# Design review: a nanobody against a Listeria DsrE family protein

The target is a DsrE family protein from Listeria, and the binder is a nanobody.

Target sequence: MNILLHINDAERFPMLRSNIKNLTKAEFDGTITVVANGGAVKKYYEEDERKFLEAFAERVEFIACCNSLAANHLYAEDLPPMIEIVPNGILEVVERQAEGYGYIKV

Starting nanobody, numbered sequentially along the chain: QVQLQESGGGLVQPGGSLRLSCAASGSIVSSSDVGWYRQAPGKQREPVAISLRRGYTLYAEPVKGRFTISRDNAQNKVYLQMNSLKPEDTAVYYCWLRGKYEPENSWGQGTQVTVSS

Backbone model:
């Protein structure tokens, strides 16, 4: 089973962290994919989130929408390298749902 | 650490063309985001063209339709074809690579492009 966690709001990042931690505590063995759109992409650049992102980088696929980065004046060269960039986060979400991912709005 | 070596810079007349080349150490280009940045005197370094590993290409507005980024995964190289060059394209051009499994981004040493009559 593959889970897609979709986050648009930066202030929801604590809930995202809790969701990921709870899935790992439940020994979920499927894929965990995060798609960040809107202002949520800013959290990938915050120092206080860096340790969490690094700790889960091998377990979780963290994705940033390129259009959202541009809209927030954020640059790929400053993005932690484990964060995947996709051109359009909305299309990524739709394509993953078409592949049978379980969608969870954070 | 991935090493990047640029070549192909030089002096060219307005309206001319240049092709920049970037050779990467190791077989990493196929699995990386790669790109070209430039820095003009007194300005901040800026992205020019980025090829995402998932197949999307991003261009800065001033270069759209004139510049083309491409890859040669077999030779582990990245190219920037620059056509219809203008004086405002004068800058040091840097090759850039962002590998998912690399701890840091990689930058080349830069190659000078000068567009002048």
């Amino acid at each position: 089973m593959n889970i897609l966690l979709h986050i648009n709001d930066a202030e929801r990042f604590p809930m995202l962290r809790s969701n990921i931690k709870n899935l790992t505590k439940a020994e979920f063995d499927g894929t965990i994919t995060v798609v960040a759109n809107g202002g949520a992409v800013k959290k990938y650049y915050e120092e206080d989130e860096r340790k969490f992102l690094e700790a889960f980088a091998e377990r979780v696929e963290f994705i940033a929408c390129c259009n959202s980065l541009a809209a927030n004046h954020l640059y790929a060269e400053d993005l932690p390298p484990m964060i995947e960039i996709v051109p359009n986060g909305i299309l990524e979400v739709v394509e993953r749902q078409a592949e049978g991912y379980g969608y969870i709005k954070v | 650490q991935v090493q990047l070596q640029e070549s192909g810079g030089g002096l060219v007349q307005p309206g001319g063309s240049l092709r920049l080349s970037c050779a990467a150490s190791g077989s990493i280009v196929s699995s990386s985001d790669v790109g070209w940045y430039r820095q003009a005197p007194g300005k901040q370094r800026e992205p020019v063209a980025i090829s995402l590993r998932r197949g999307y290409t991003l261009y800065a507005e001033p270069v759209k339709g004139r510049f083309t980024i491409s890859r040669d995964n077999a030779q582990n190289k990245v190219y920037l074809q620059m056509n219809s060059l203008k004086p405002e394209d004068t800058a040091v051009y840097y090759c850039w690579l962002r590998g998912k499994y690399e701890p840091e981004n990689s930058w080349g040493q830069g190659t000078q492009v000068t567009v002048s009559s």

Every structure and every binding call below was computed by a model; none was measured.

## Arg98 to Ile

This single mutation, in CDR3, made the variant much less likely to bind, by the model, so the start remained the running best. Arg98 had packed on the target's Leu79, Pro81 and Ile85, while its side chain hydrogen-bonded to the backbone of Ile83. With Ile98 the model could not settle on a placement. Ile can offer greasy contact but no side-chain hydrogen bond, which probably mattered here.

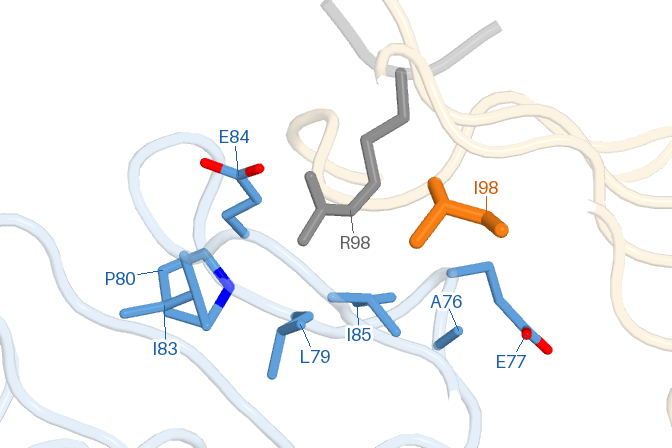
Arg98 to Ile, with the old side chain gray, the new one orange and target residues including Leu79, Ile83 and Ile85 blue. Only one of the repeated predictions is pictured each time, with dashes for its possible hydrogen bonds; a bond that most other predictions lack is treated as absent in the text.

## Leu52 to Ile, Gly99 to Asp, Lys100 to Arg and Asn105 to Gly

Together these mutations left the variant much less likely to bind, by the model, and the running best stood. In CDR2, Leu52 had packed on the target's Ile85. In CDR3, Gly99 and Lys100 had only grazed the loop at Pro81 and Met82, while Asn105 had hydrogen-bonded to the backbone of Glu77. No reliable placement emerged for the variant. Gly105 has no side chain to make that bond, a plausible part of the loss, but the four changes cannot be separated.

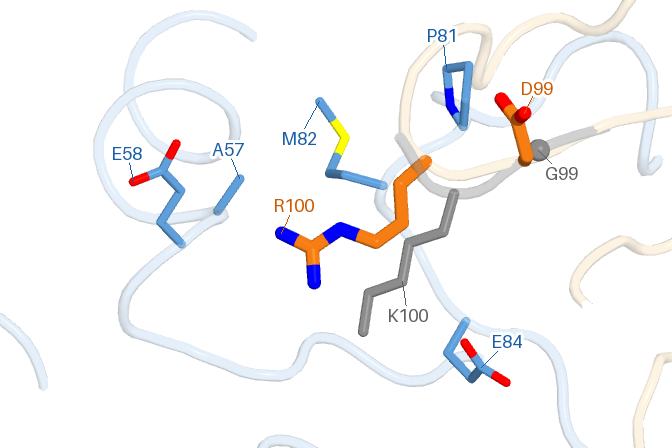
Lys100 to Arg and Gly99 to Asp, laid onto the earlier design's pose, near the target's Pro81, Met82 and Glu84.

## Pro103 to Tyr

The variant was less likely to bind, by the model, and was not carried forward. Pro103, in CDR3, had made only slight contact with the target's Pro81, and Tyr103 did the same. The contacts do not explain the drop.

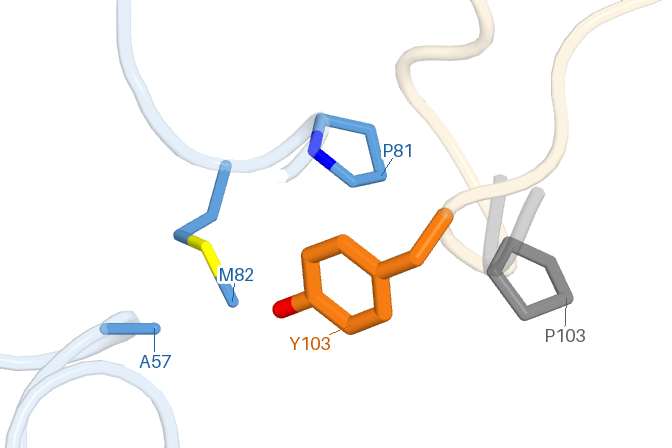
Pro103 to Tyr, beside the target's Ala57, Pro81 and Met82.

## Arg54 to Tyr and Leu58 to Met

This CDR2 pair was less likely to bind, by the model, so the running best was unchanged. Arg54 had packed on the target's Glu84 and Val86 and formed a salt bridge with Glu92, despite sitting near the like-charged Arg96. Tyr54 kept only a light touch on Glu84. Met58 still packed on Cys66, as Leu58 had. Losing a positive charge among acidic residues may have contributed, though the pair was tested only together.

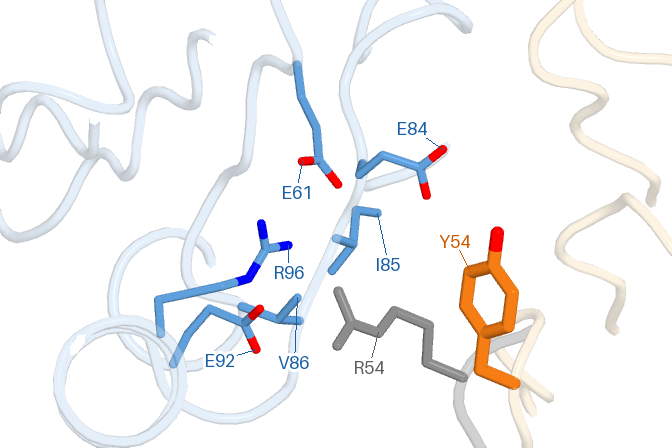
Arg54 to Tyr, with the target's Glu84, Val86, Glu92 and Arg96.

## Lys100 to Asn

On its own, this CDR3 mutation made the variant less likely to bind, by the model, and the start was kept. Asn100 still brushed the target's Pro81 and Met82, just as Lys100 had. The differences lay elsewhere: Arg53 lost its salt bridge with Glu84, Arg54 its packing on Val86, and Arg98 its packing on Ile85. Those losses, rather than any direct contact of residue 100, probably account for the drop.

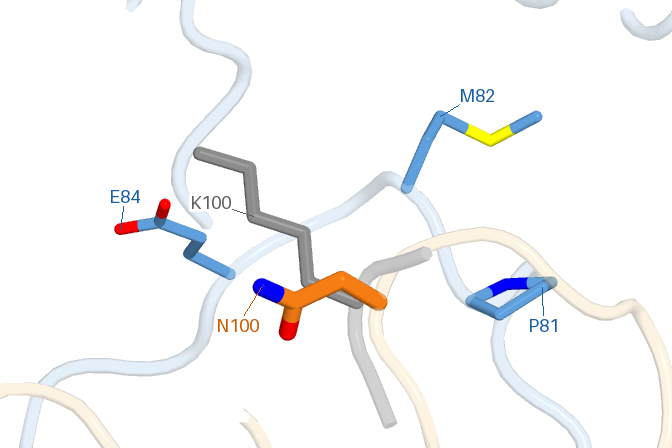
Lys100 to Asn, near the target's Pro81, Met82 and Glu84.

## Arg54 to Phe, Tyr56 to His, Trp96 to Met and Arg98 to Lys

The combination was much less likely to bind, by the model, leaving the running best in place. It altered four contact residues at once: Arg54, paired with the target's Glu92; Tyr56, packed on Pro87; Trp96, packed on Ala76 and Glu77; and Arg98, set against the Leu79 to Ile85 stretch. The variant had no dependable pose. Replacing Trp96 removed a broad aromatic surface, one likely cost among several that cannot be ranked.

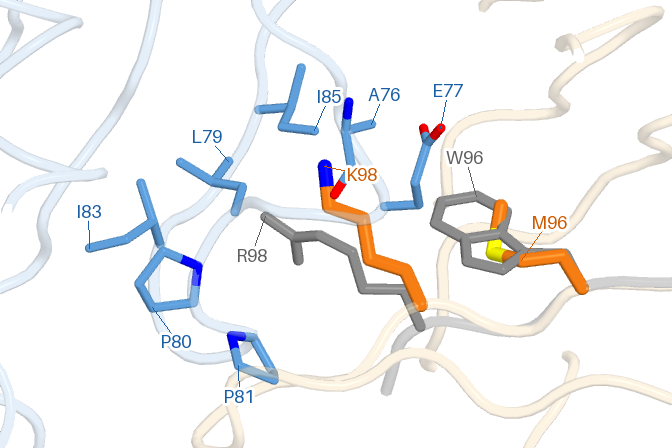
Arg98 to Lys and Trp96 to Met, laid onto the earlier design's pose, with the target's Ala76, Glu77, Pro81 and Ile83.

## Tyr101 to Trp and Asn105 to Ile

This CDR3 pair was more likely to bind, by the model, and became the running best. Residue 101 had no steady target contact before or after. Ile105 gave up the hydrogen bond to the backbone of Glu77 and packed on Glu77 and Asp78 instead. Framework Tyr37 lost its contacts with Glu77, and Trp96 its packing on Ala76. In exchange, framework Arg45 packed on the target's Tyr75, hydrogen-bonded to it through its own backbone, and formed a salt bridge with Glu77. That new charge pairing may have offset the losses; neither mutation can claim the gain alone.

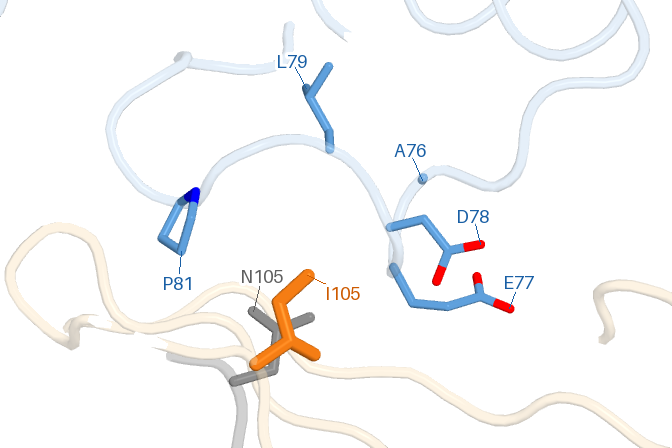
Asn105 to Ile, with the target's Ala76, Glu77, Asp78 and Pro81.

## Arg53 to Ser and Trp96 to Phe

With both mutations the variant was much less likely to bind, by the model, and the running best held. In CDR2, Arg53 had formed a salt bridge with the target's Glu84 and a side-chain hydrogen bond to the backbone of Pro81. Trp96 had packed on Glu77. The model found no trustworthy placement for the new pair. Ser is too short and uncharged to replace Arg's salt bridge, a probable factor, although the smaller ring at 96 may also have counted.

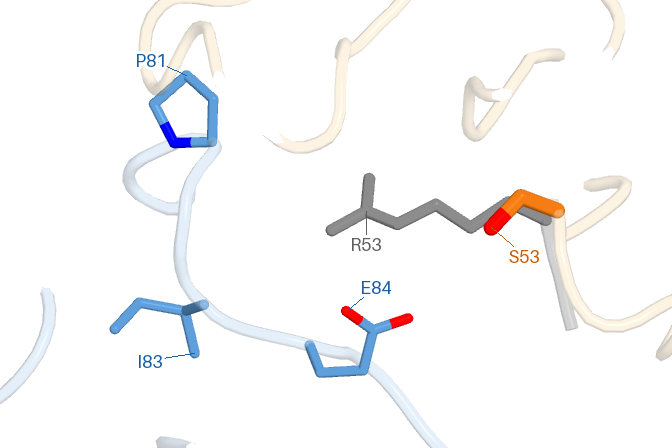
Arg53 to Ser, laid onto the earlier design's pose, with the target's Pro81, Ile83 and Glu84.

## Leu52 to His and Gly99 to Thr

This variant was much less likely to bind, by the model, and was set aside. In the running best, Leu52 packed on the target's Ile85, Val86 and Pro87, while Gly99 just reached Pro81. Neither replacement gave a confident interface. The more polar His probably suited that greasy patch less well than Leu, but Thr99 may share the blame.

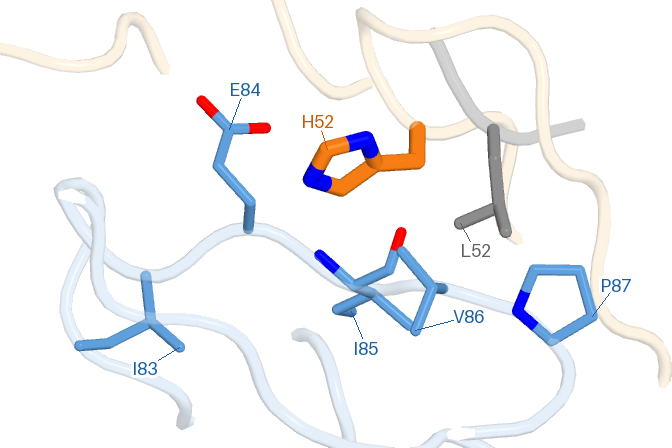
Leu52 to His, with the target's Ile83, Ile85, Val86 and Pro87.

## Leu52 to Phe and Pro103 to Gln

The pair proved much less likely to bind, by the model, so the running best did not move. Phe52 kept its packing on the target's Ile85 but lost Val86 and Pro87. Gln103, like Pro103, made only marginal contacts, near Arg50 and Pro81 and now also Glu54. Arg53 gained packing on Glu84, but Arg45 lost all its contacts with Tyr75 and Glu77. The larger ring at 52 may have fitted poorly beside its neighbors at that stage.

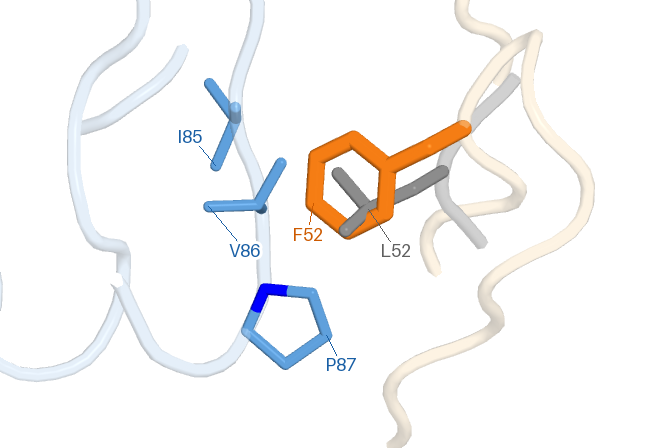
Leu52 to Phe, with the target's Ile85, Val86 and Pro87.

## Arg53 to Leu, Tyr56 to Val, Leu58 to Gln and Arg98 to His

These four mutations made the variant much less likely to bind, by the model, and none was kept. Arg53 had bonded to Glu84 and the Pro81 backbone; Tyr56 had packed on Pro87, and Leu58 on Cys66 and Pro87. Arg98 had hydrogen-bonded to the backbone of Leu79, Pro80, Pro81 and Ile83. The variant's pose was too uncertain to read. Giving up two arginines that held the same loop is a likely cause, but not an isolated one.

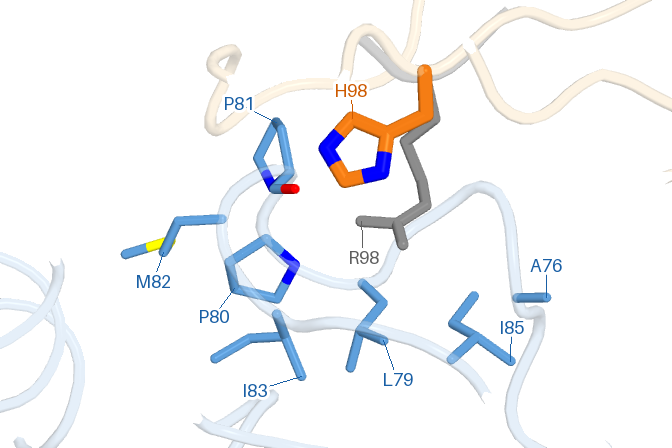
Arg98 to His, laid onto the earlier design's pose, with the target's Leu79, Pro80, Pro81 and Ile83.

## Leu52 to Tyr

Made alone, this mutation left the variant much less likely to bind, by the model, and Leu52 stayed in the running best. Tyr52 packed on the target's Ile85 but no longer on Val86 or Pro87. Tyr37 regained packing on Glu77, Arg53 packed on Glu84 and Lys100 on Met82, yet Arg45 lost its contacts with Tyr75 and Glu77. As with Phe, the bulkier ring may have been poorly accommodated by the surrounding residues.

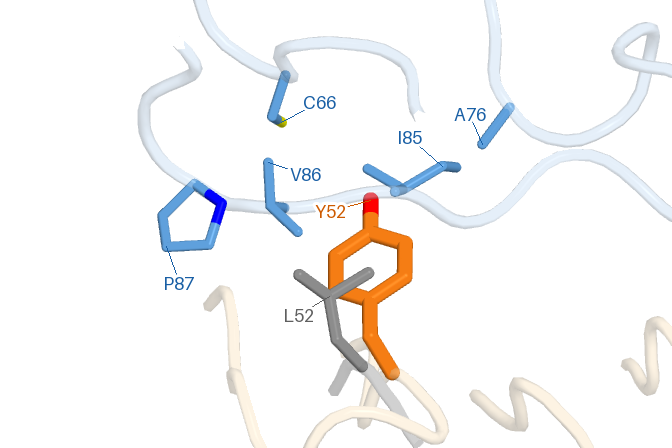
Leu52 to Tyr, with the target's Cys66, Ile85, Val86 and Pro87.

## Arg53 to Lys, Arg54 to Lys, Gly99 to Tyr and Ile105 to Arg

The set was much less likely to bind, by the model, and the running best survived. Arg53 had held Glu84 and the Pro81 backbone, Arg54 had packed on Glu84, Gly99 had skimmed Pro81, and Ile105 had packed on Glu77 and Asp78. No confident placement resulted. Both lysines kept the positive charge, so charge alone was evidently not enough to rescue this combination.

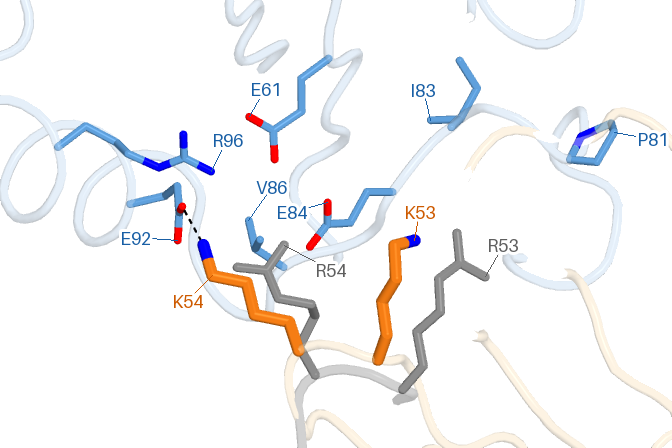
Arg54 to Lys and Arg53 to Lys, with the target's Pro81, Glu84, Glu92 and Arg96.

## Arg53 to Lys and Ile105 to Gln

This pair, too, was much less likely to bind, by the model, and was dropped. Lys53 kept the salt bridge with the target's Glu84 but lost the hydrogen bond to the Pro81 backbone. Gln105 scarcely met Glu77. Tyr37 and Trp96 recovered contacts with Glu77 and Ala76, respectively, while Arg45 lost its own. Lys has fewer hydrogen-bonding groups than Arg, which may explain part of the result.

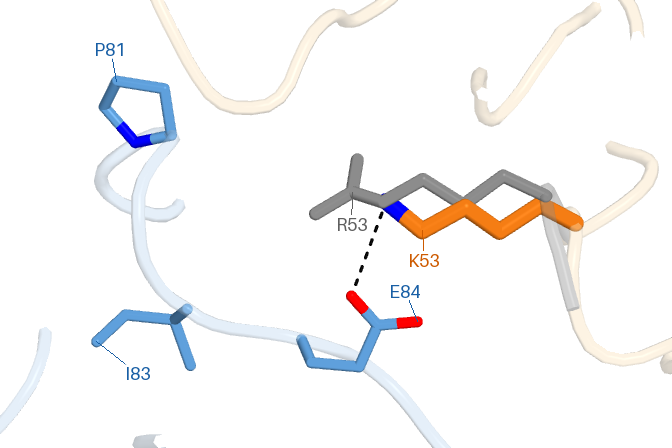
Arg53 to Lys, with the target's Pro81, Ile83 and Glu84.

## Leu52 to Tyr, Tyr56 to Phe, Leu58 to Glu and Ile105 to Val

Combined, these mutations made the variant more likely to bind, by the model, and it became the running best. Tyr52 packed on the target's Cys66 and Ile85. Phe56 reached Cys66, Ile85, Val86 and Pro87, where Tyr56 had packed only on Pro87. Glu58 merely grazed Cys66, and Val105 still packed on Glu77. Tyr37 regained its hydrogen bond and packing with Glu77, and Arg53 packed on Glu84, while Arg45 again let go. Broader nonpolar contact from Phe56 probably helped, but the set was not dissected.

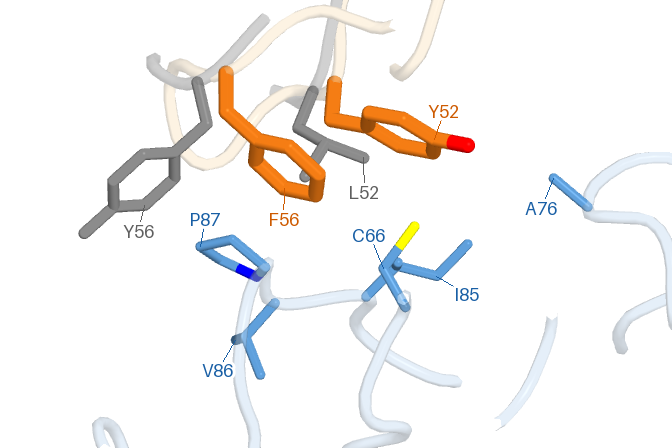
Leu52 to Tyr and Tyr56 to Phe, with the target's Cys66, Ile85, Val86 and Pro87.

## Val105 to Asn

This single mutation made the variant more likely to bind, by the model, and it replaced the running best. It restored the starting residue at 105. Val105 had packed on the target's Glu77; Asn105 instead hydrogen-bonded to that residue's backbone. Arg98 lost one hydrogen bond, to the Leu79 backbone. The polar side chain probably served this spot better than Val in the new setting.

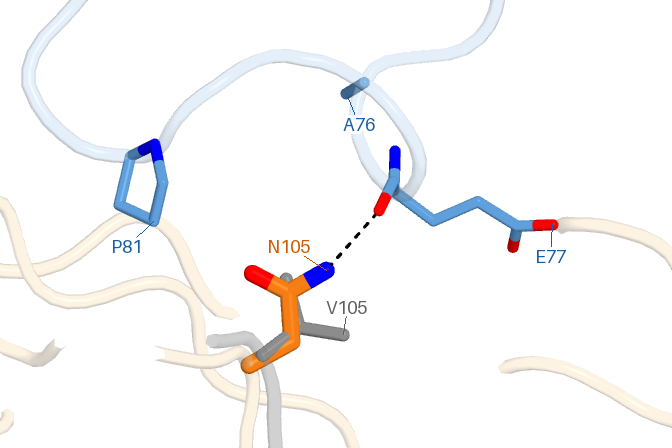
Val105 to Asn, with the target's Ala76, Glu77 and Pro81.

## Phe56 to Asn

The variant was much less likely to bind, by the model, and Phe56 was retained. Asn56 packed only on the target's Pro87, losing Cys66, Ile85 and Val86. The binder's Glu58 gained packing on Cys66, but Arg53 lost its bond to the Pro81 backbone, Trp101 its packing on the target's Glu58, and Asn105 its bond to the Glu77 backbone. A small polar side chain probably could not replace Phe's nonpolar surface.

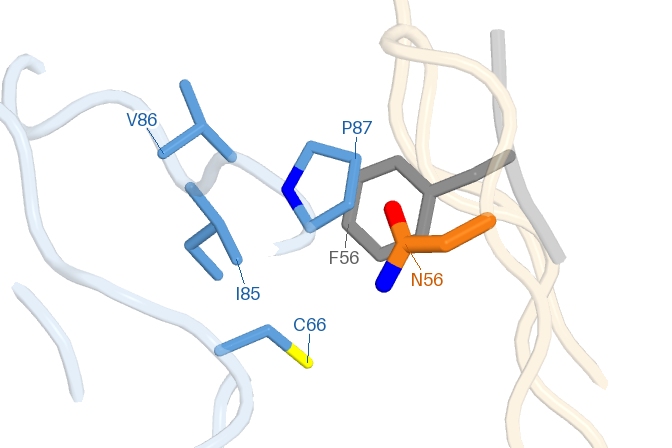
Phe56 to Asn, with the target's Cys66, Ile85, Val86 and Pro87.

## Ser32 to Ala, Tyr52 to Leu, Phe56 to Tyr and Asn105 to Asp

This combination was much less likely to bind, by the model, and the running best stood. Ser32, in CDR1, had no steady target contact. Tyr52 and Phe56 had covered Cys66 and Ile85, and Asn105 had bonded to the Glu77 backbone. The variant's placement was unresolved. Asp105 would put a negative charge beside Glu77, a possible penalty, though any of the four could have contributed.

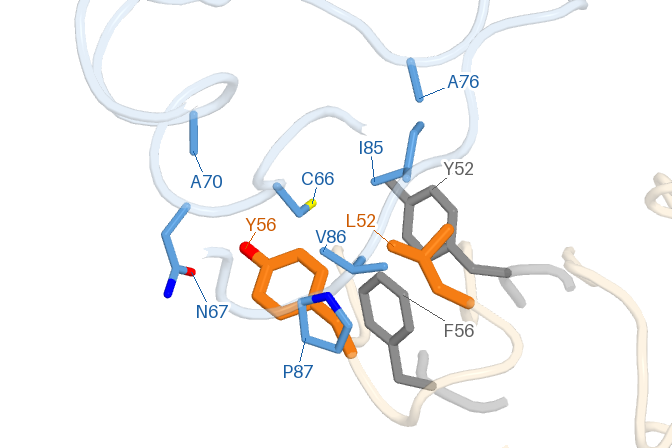
Phe56 to Tyr and Tyr52 to Leu, with the target's Cys66, Ile85, Val86 and Pro87.

## The overall best design

The overall best was the variant completed by Val105 to Asn. It differed from the start by Leu52 to Tyr, Tyr56 to Phe, Leu58 to Glu and Tyr101 to Trp, and was much more likely to bind than the start, by the model, with a confidently predicted interface.

Final nanobody: QVQLQESGGGLVQPGGSLRLSCAASGSIVSSSDVGWYRQAPGKQREPVAISYRRGFTEYAEPVKGRFTISRDNAQNKVYLQMNSLKPEDTAVYYCWLRGKWEPENSWGQGTQVTVSS

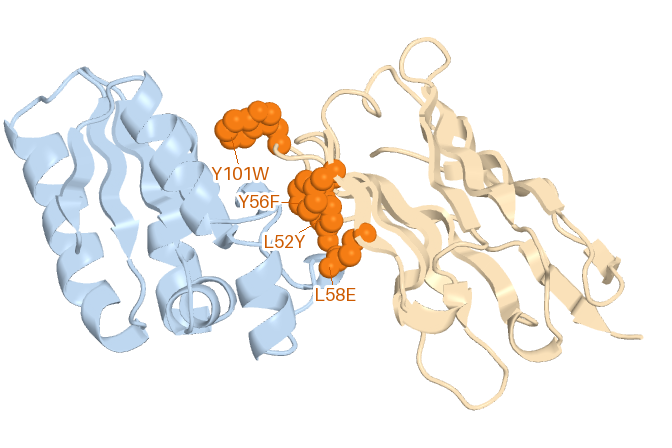
The whole final complex, with the target pale blue, the binder pale orange and the side chains that differ from the start shown as orange spheres.

## What this target wants from a binder

The predictions favor arginine at 53, 54 and 98. Arg53 and Arg54 meet the acidic Glu84 and Glu92, while Arg98 holds the Leu79 to Ile83 loop. Every replacement tried at these positions fared worse, including lysine at each, but only Arg98 to Ile was tested alone.

At 56, they favor a large nonpolar aromatic over Cys66, Ile85, Val86 and Pro87; Phe56 to Asn was a clear single loss. Tyr52 depends on its setting: it failed alone but belonged to a set that improved. Trp96 is best kept against Ala76 and Glu77, though its replacements were tested only in combinations.

At 105, Asn suits the Glu77 backbone and beat Val directly in the later design, although Ile had appeared in an earlier improved pair. Lys100 and Pro103 are best left alone despite their slight contacts. Changes at Gly99 appeared only in failing combinations, so caution there is sensible but unproven.